The target is a penicillin-insensitive murein endopeptidase from Pseudoduganella, or possibly one domain of it.

Target sequence: MEPLSQLQPHDSRSYFMLPQAPEEAGYYVHGTPPNGGGQYAHPAMMTMILFVEREWANIDHRKFGVGNISLANGPEYKKHESHKNGLQVDIRPIRKDGRREAVYWYQADDYDQVATGKLIALFHAYPGVHRILFNDKHASPFVTPFKDHDHHFHVELTV

Starting nanobody, numbered sequentially along the chain: EVQLAESGGGLVEPGGSLRLSCAASGRTSSDSFMGWGRQAPGKQRELVATIFGAGILAYVDSVKGRFTISRDNAKNTVYLQMNSLKPEDTAVYYCNADPDPPGKPDELSWGQGTQVTVSS

Predicted complex (target, then binder):
């Protein structure tokens, strides 16, 4: 049996990479680096994403896009910067056509405001979600507008 | 199509309680997104509380600890228990539900509304 380290890159925090677009998942992945290099998650963040995607798959057949969480060994290159520890994630809004691409909330012909609002409510309902940043104030009462949050919403989890 | 009928609104003193009911007719699933919104005079309608999946609940901060959403799937009915009511809770309360089938670009289905007035 091969060592487990040959199956995934090492992470000094013992974090796991978000599973990369399993066929029946309610999410798809995007982000930089490719192949999940920016998607190492604190255990609580992993649990939240996987919980939400299972509930979302029962609500809507369109997948939501999961972007960056943290790099492998993320805190190691930012000594004394403990503000990011794999507890923040970027999520793309839902498109009307279901394409796995970014959309801005002001692209009314492409952006699905109602579906995005449902998805935001799922994240907000998860215990420990501290805040959600997104600039479409009409999509949800659970968001706080913040500069440059027009094509993704940002979910912060506390433990 | 789903049709929604709200009831239980009324006039109540501050600190009082009301229980709103919303009967849904037509097809819904136990996993459907259902909830309550409200519209105060001169303001836009806002979602207040939602229930979906196996009892996933979400509330706006201004009502947490005071309002409780629940659902009776056998009766296809969603409830909003409102306790410790404040004058700022005065609004028309609307029930909403996810249209069937899921996954289409759509808007939530909304009921006709029931007035809640909290006044001394």
């Amino acid at each position: 049996m091969e060592p487990l380290s040959q199956l995934q890159p090492h992470d000094s925090r013992s974090y796991f990479m978000l599973p990369q677009a399993p066929e029946e998942a309610g999410y798809y992945v995007h982000g930089t680096p490719p192949n999940g290099g920016g998607q190492y998650a604190h255990p609580a963040m992993m649990t939240m994403i996987l919980f939400v995607e299972r509930e979302w798959a029962n609500i809507d057949h369109r997948k939501f896009g999961v972007g960056n969480i943290s790099l492998a060994n993320g805190p190691e290159y930012k000594k004394h910067e403990s503000h990011k520890n794999g507890l923040q994630v970027d999520i793309r809004p839902i498109r009307k056509d279901g394409r796995r691409e970014a959309v801005y909330w002001y692209q009314a012909d492409d952006y699905d405001q109602v579906a995005t609002g449902k998805l935001i409510a799922l994240f907000h309902a998860y215990p420990g979600v501290h805040r959600i940043l997104f600039n479409d104030k009409h999509a949800s009462p659970f968001v706080t507008p913040f500069k440059d949050h027009d094509h993704h919403f940002h979910v912060e989890l506390t433990v | 199509e789903v049709q929604l009928a709200e009831s239980g609104g009324g006039l109540v003193e501050p600190g009082g309680s009301l229980r709103l009911s919303c009967a849904a007719s037509g097809r819904t699933s136990s996993d459907s997104f259902m909830g309550w919104g409200r519209q105060a005079p001169g303001k836009q309608r806002e979602l207040v509380a939602t229930i979906f999946g196996a009892g996933i609940l979400a509330y706006v901060d201004s009502v947490k600890g005071r309002f409780t959403i629940s659902r009776d799937n056998a009766k296809n009915t969603v409830y909003l228990q409102m306790n410790s009511l404040k004058p700022e809770d005065t609004a028309v309360y609307y029930c909403n539900a996810d249209p069937d089938p899921p996954g289409k670009p759509d808007e939530l289905s909304w009921g006709q509304g029931t007035q809640v007035t909290v006044s001394s």

All structures and outcomes here are predictions from a model, and none has been checked by experiment.

Q: What happens when the binder's Ala58, in CDR2, is changed to Asn?

A: The variant outperforms the starting design in silico and becomes the best design so far. The starting nanobody cannot be placed on the target with confidence. Asn58, however, hydrogen bonds to the target's His124 and the backbone of Ala121, and rests against Ala125 and Phe142. Its amide offers hydrogen bonds that a methyl group cannot, which probably anchors CDR2 to this helix.

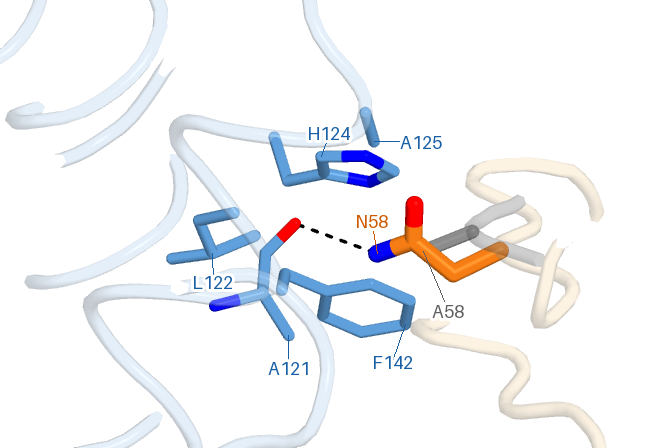
Ala58 to Asn beside the target's Ala121, His124, Ala125 and Phe142, with the old side chain gray, the new one orange and target residues blue. The close-ups each come from a single predicted structure, whose polar contacts are dashed; the description keeps to bonds found in a majority of the models.

Q: What comes of Phe52 to Gln in CDR2, together with Leu108 to Phe in CDR3?

A: The pair is predicted to impair binding severely and is dropped. Phe52 lies against the target's Ile59, Ala121 and Leu122, and Leu108 against Val114, but the variant has no reliable placement. A polar glutamine seems ill suited to that hydrophobic patch, though this step cannot separate the two substitutions.

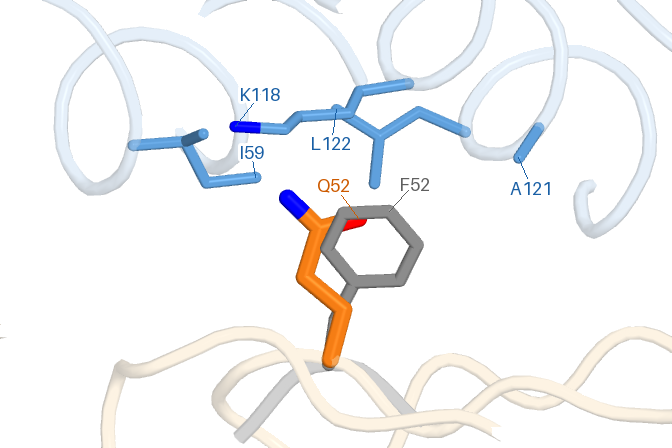
Phe52 to Gln, overlaid on the earlier pose, with the target's Ile59, Lys118, Ala121 and Leu122.

Q: How does the binder fare with Phe52 to Ala and, in CDR3, Pro105 to Leu?

A: It underperforms the best design so far in silico, and both are discarded. Again the model settles on no clear pose. Alanine is nonpolar but probably too small to cover Phe52's patch. Replacing Pro105, which leans on the target's Lys96, may also loosen CDR3.

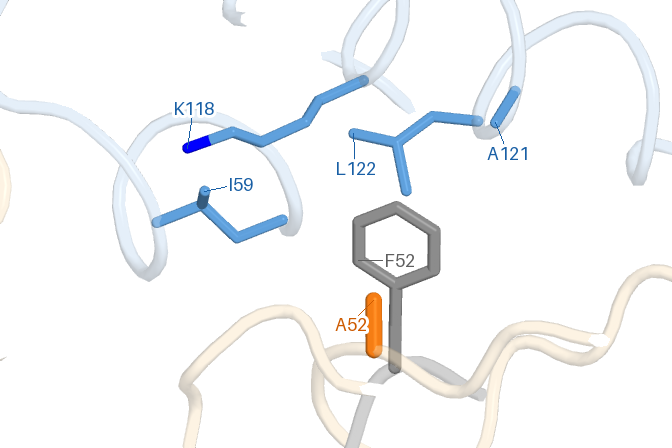
Phe52 to Ala near the target's Ile59, Lys118, Ala121 and Leu122.

Q: What about Asp98 to Glu with Gly103 to Ser, both in CDR3?

A: The modelled interface deteriorates sharply, so neither stays. Asp98 forms a salt bridge with the target's Lys118, while Gly103 grazes the loop of Asp60, His61 and Arg62. The variant's position is too uncertain to assign contacts. Glutamate keeps the charge but may reach too far, or serine may restrict a turn that needs glycine's flexibility.

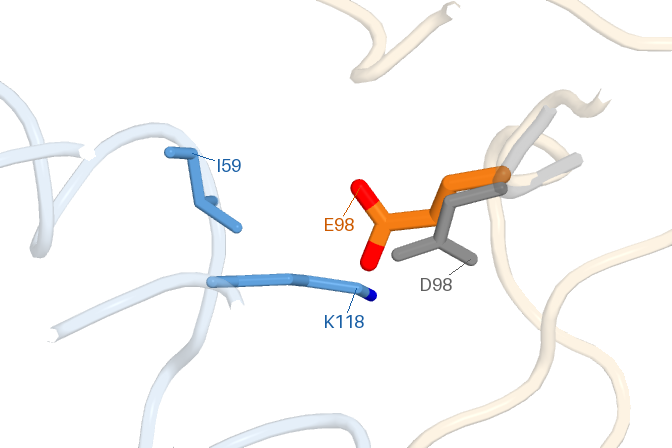
Asp98 to Glu, overlaid on the earlier pose, with the target's Ile59 and Lys118.

Q: What do Pro102 to Lys and Asp106 to Ser do in CDR3?

A: Together they are predicted to improve binding, and both join Asn58 in the best design so far. Pro102 touches the target's Ile59, whereas Lys102 lies along His61. Asp106 only skims Lys96, Asp112 and Val114, but Ser106 hydrogen bonds to Arg62, bonds through its backbone to Asp112, and nestles against Val114 and Ala115. A small neutral residue may sit more easily beside the acidic Asp112, although the credit belongs to the pair.

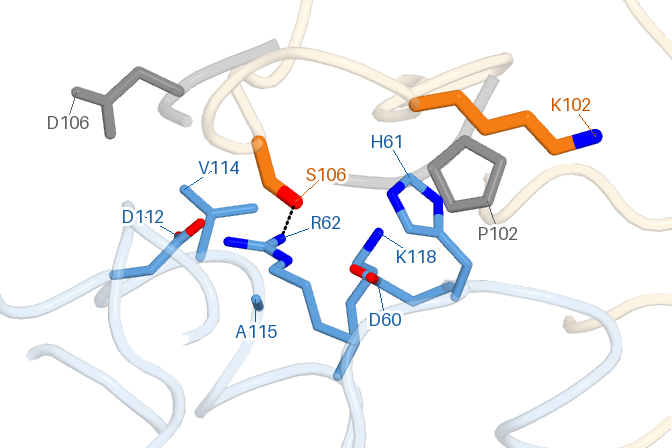
Pro102 to Lys and Asp106 to Ser among the target's His61, Arg62, Asp112, Val114 and Ala115.

Q: Suppose the next step combines Phe33 to Leu in CDR1 with Leu108 to Pro?

A: This variant underperforms badly in silico and is set aside. Phe33 rests on the target's Lys118 and Leu108 on Val114, and with both replaced there is no dependable pose. Leucine lacks a flat ring to lay against lysine's chain, and proline constrains the backbone, so either could be responsible.

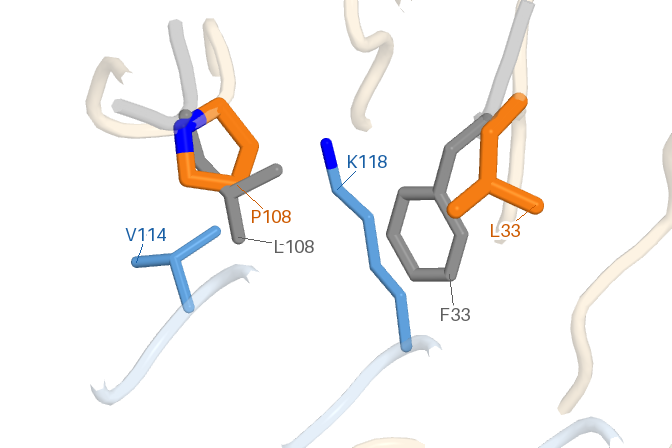
Phe33 to Leu and Leu108 to Pro, with the target's Val114 and Lys118.

Q: And Leu108 to Phe on its own?

A: The modelled interface deteriorates, and leucine stays. Phe108 still meets the target's Val114, but the binder's framework residue Leu47 loses touch with the target's Phe142. The larger ring may shift the whole nanobody, at a cost elsewhere in the interface.

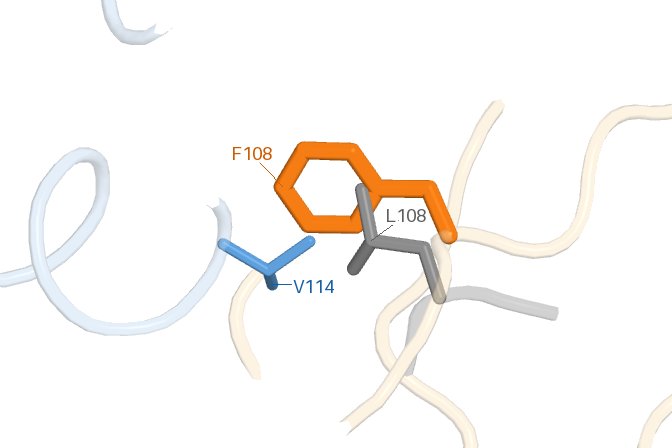
Leu108 to Phe next to the target's Val114.

Q: What follows from Ser106 to Asn?

A: The substitution is predicted to impair binding and is not kept. Asn106 retains the backbone bond to the target's Asp112 and the contacts with Val114 and Ala115, but trades the hydrogen bond to Arg62 for one to Lys118. The binder's Asn58 also stops pressing against Ala121. Serine's short reach seems to fit this spot better than an amide does.

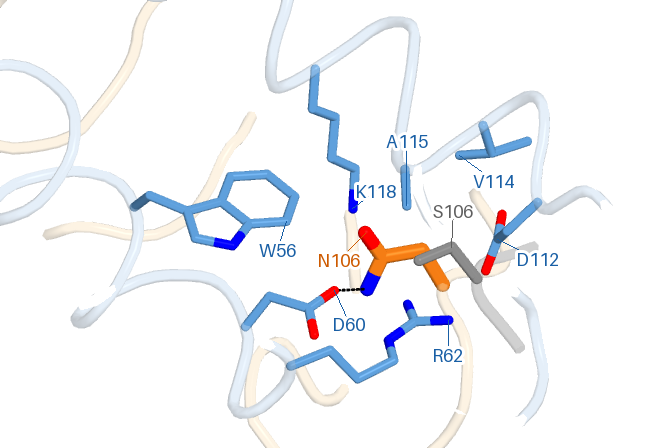
Ser106 to Asn with the target's Arg62, Asp112, Val114, Ala115 and Lys118.

Q: What is the effect of Asp98 to Trp?

A: Predicted binding is greatly impaired, so Asp98 remains. Tryptophan lies against the target's Ala115 and Lys118 but cannot form the salt bridge. The binder's Phe52 loses contact with Lys118, while its Asn58 gains packing against His124. This lone substitution suggests that bulk is a poor exchange for a well-placed negative charge.

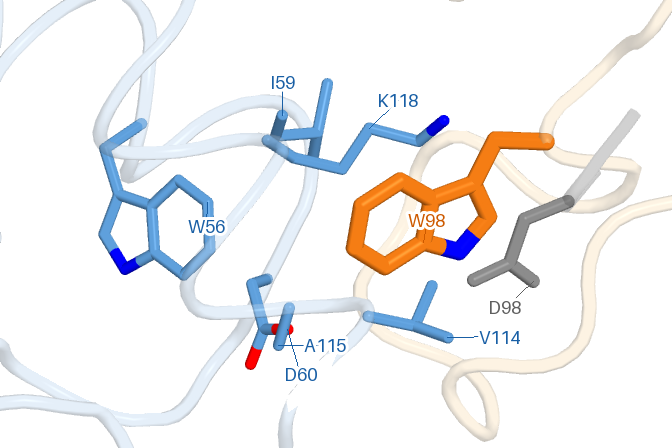
Asp98 to Trp near the target's Ile59, Val114, Ala115 and Lys118.

Q: How do Asp31 to Asn in CDR1 and Asp100 to Asn in CDR3 affect the complex?

A: The modelled interface improves greatly, and both are carried into the best design so far. Asp31 only brushes the target's Asn58, Asp100 has no lasting contact, and neither asparagine holds the target steadily. The gains come elsewhere: the binder's Ile56 meets the target's Phe51, and the backbones of Gly103 and Lys104 hydrogen bond to the target's Asp60 and Arg62, respectively. Removing negative charge may let the loops settle closer, but direct contacts do not explain the result or show which substitution matters.

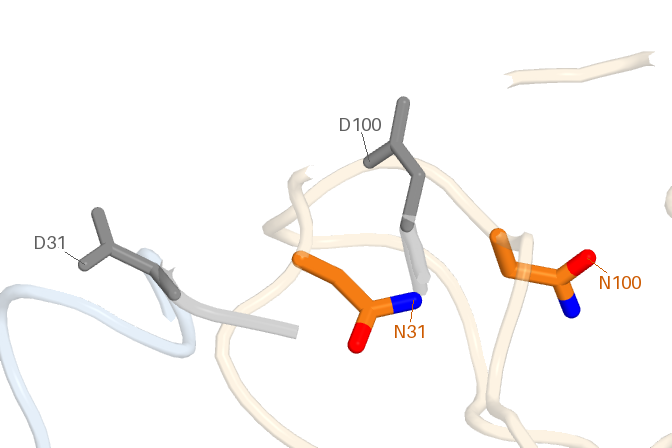
Asp31 to Asn and Asp100 to Asn, with the old binder overlaid on the new pose and no target residue near enough to draw.

Q: Where do the binder's Asn58 to Lys and Lys102 to Ser lead?

A: In silico the pair underperforms by a wide margin and is rejected. The binder's Asn58 bonds to Ala121 and His124, while Lys102 now bonds to the backbone of the target's Asn58 and runs along Ile59, Asp60 and His61. The variant cannot be positioned reliably. Lysine probably cannot reproduce the compact amide's bonds, and serine may be too short to span Lys102's site.

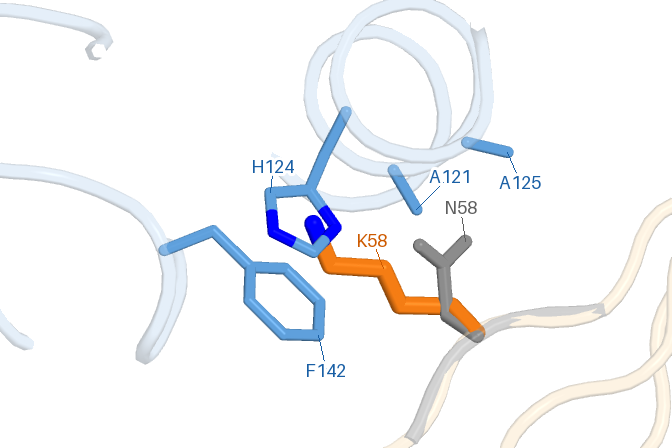
Asn58 to Lys, overlaid on the earlier pose, with the target's Ala121, His124, Ala125 and Phe142.

Q: What if Leu57 to Trp in CDR2 accompanies Gly103 to His?

A: The modelled interface deteriorates markedly, and neither is retained. Like leucine, Trp57 only grazes the target's Ala125. His103 loses glycine's backbone bond to Asp60 and finds no stable replacement. The binder's Lys102 and Lys104 lose their hydrogen bonds too, and Pro105 leaves the target's Lys96. This cluster of losses suggests that a side chain at 103 disturbs the loop, though Trp57 may contribute.

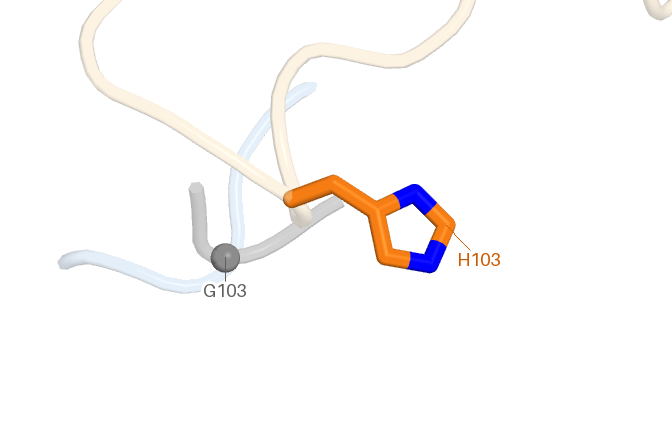
Gly103 to His, with the old binder overlaid on the new pose and no target residue near enough to draw.

Q: What does Lys104 to Tyr do in CDR3?

A: It is predicted to impair binding strongly, and lysine stays. Tyr104 leans on the target's Lys96, but the backbone bond to Arg62 is gone. The binder's Lys102 also loses its bond to the target's Asn58 and its contacts with Ile59 and Asp60. The ring apparently draws the loop out of position, so a side chain can matter even where the backbone makes the contact.

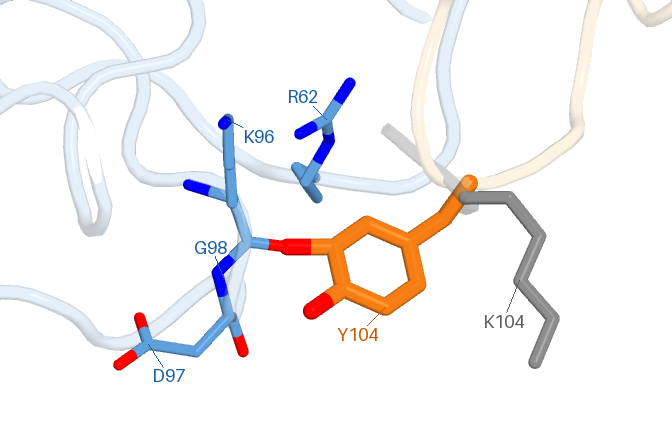
Lys104 to Tyr with the target's Arg62, Lys96, Asp97 and Gly98.

Q: How about Phe52 to Val with Asp98 to Thr?

A: The variant falls far short of the best design so far in silico and is dropped. Phe52 spans the target's Ile59, Lys118, Ala121 and Leu122, whereas valine reaches only Leu122. Thr98 offers Lys118 a hydrogen bond in place of the salt bridge. The binder's Phe33 gains contact with Ala121, but its Leu47, Ile56 and Asn58 each lose some packing. Reduced hydrophobic cover and lost charge are both plausible causes.

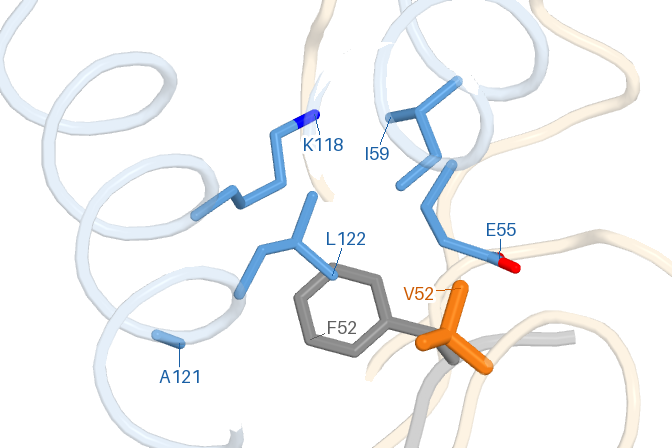
Phe52 to Val with the target's Ile59, Lys118, Ala121 and Leu122.

Q: What results from Ile56 to Leu in CDR2 with Asp98 to Tyr?

A: The modelled interface deteriorates substantially, and both are discarded. Ile56 touches the target's Phe51, Glu55 and Leu122, while Leu56 touches Phe51 and Ala125. Tyr98 lies against Ile59 and Lys118 without a salt bridge. The binder's Ala54 gains contact with Phe51 and Glu55, but its Phe52 and Asn58 lose packing and Lys102 loses its hydrogen bond. The result echoes Trp98, though leucine's different branching may add to it.

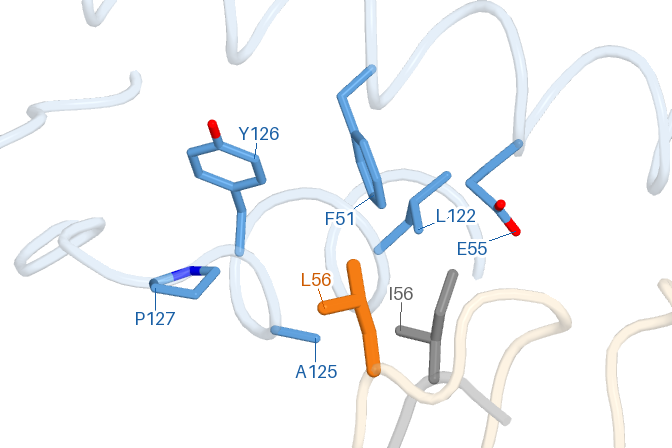
Ile56 to Leu with the target's Phe51, Glu55, Leu122 and Ala125.

The best design overall carries Asp31 to Asn, Ala58 to Asn, Asp100 to Asn, Pro102 to Lys and Asp106 to Ser. It far outperforms the start in silico and has a confidently predicted interface.

Final sequence: EVQLAESGGGLVEPGGSLRLSCAASGRTSSNSFMGWGRQAPGKQRELVATIFGAGILNYVDSVKGRFTISRDNAKNTVYLQMNSLKPEDTAVYYCNADPNPKGKPSELSWGQGTQVTVSS

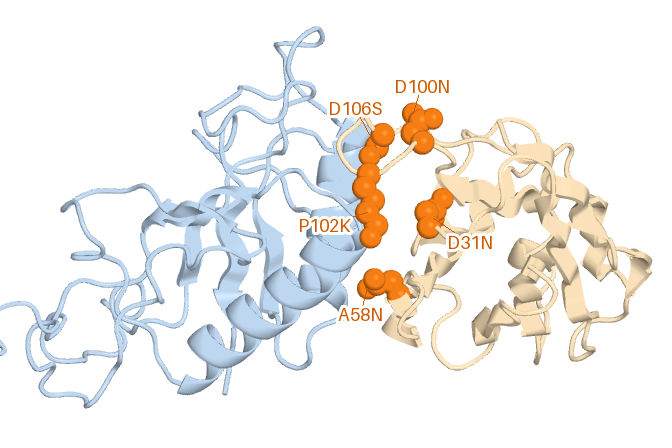
The whole final complex, with the target pale blue, the binder pale orange and the side chains that differ from the start as orange spheres.

Against this target, the predictions favor hydrophobic cover on the helices, held in place by polar anchors. In CDR2, that means a large aromatic at 52 over the target's Ile59, Lys118, Ala121 and Leu122, with Ile56 beside Phe51 and a compact amide at 58 bonding to Ala121 and His124. The target's Lys118 is met by the binder's Phe33 and by a short acidic side chain at 98, while framework residues Leu47 and Val60 rest on the target's loop around Pro141.

In CDR3, the models favor Lys102, Gly103 and Lys104 along the target's stretch from Asn58 to Arg62, with Pro105 against Lys96 and leucine at 108 against Val114. Position 106 suits a small hydroxyl, which in the final design bonds to both Arg62 and Lys118. Neutral amides at 31 and 100 are favored as a pair. The predictions argue against trading Asp98's charge for bulk, enlarging 106 or 108, and putting an aromatic ring at 104. On the evidence of paired substitutions only, they also discourage shrinking Phe52, making it polar, or giving Gly103 a side chain.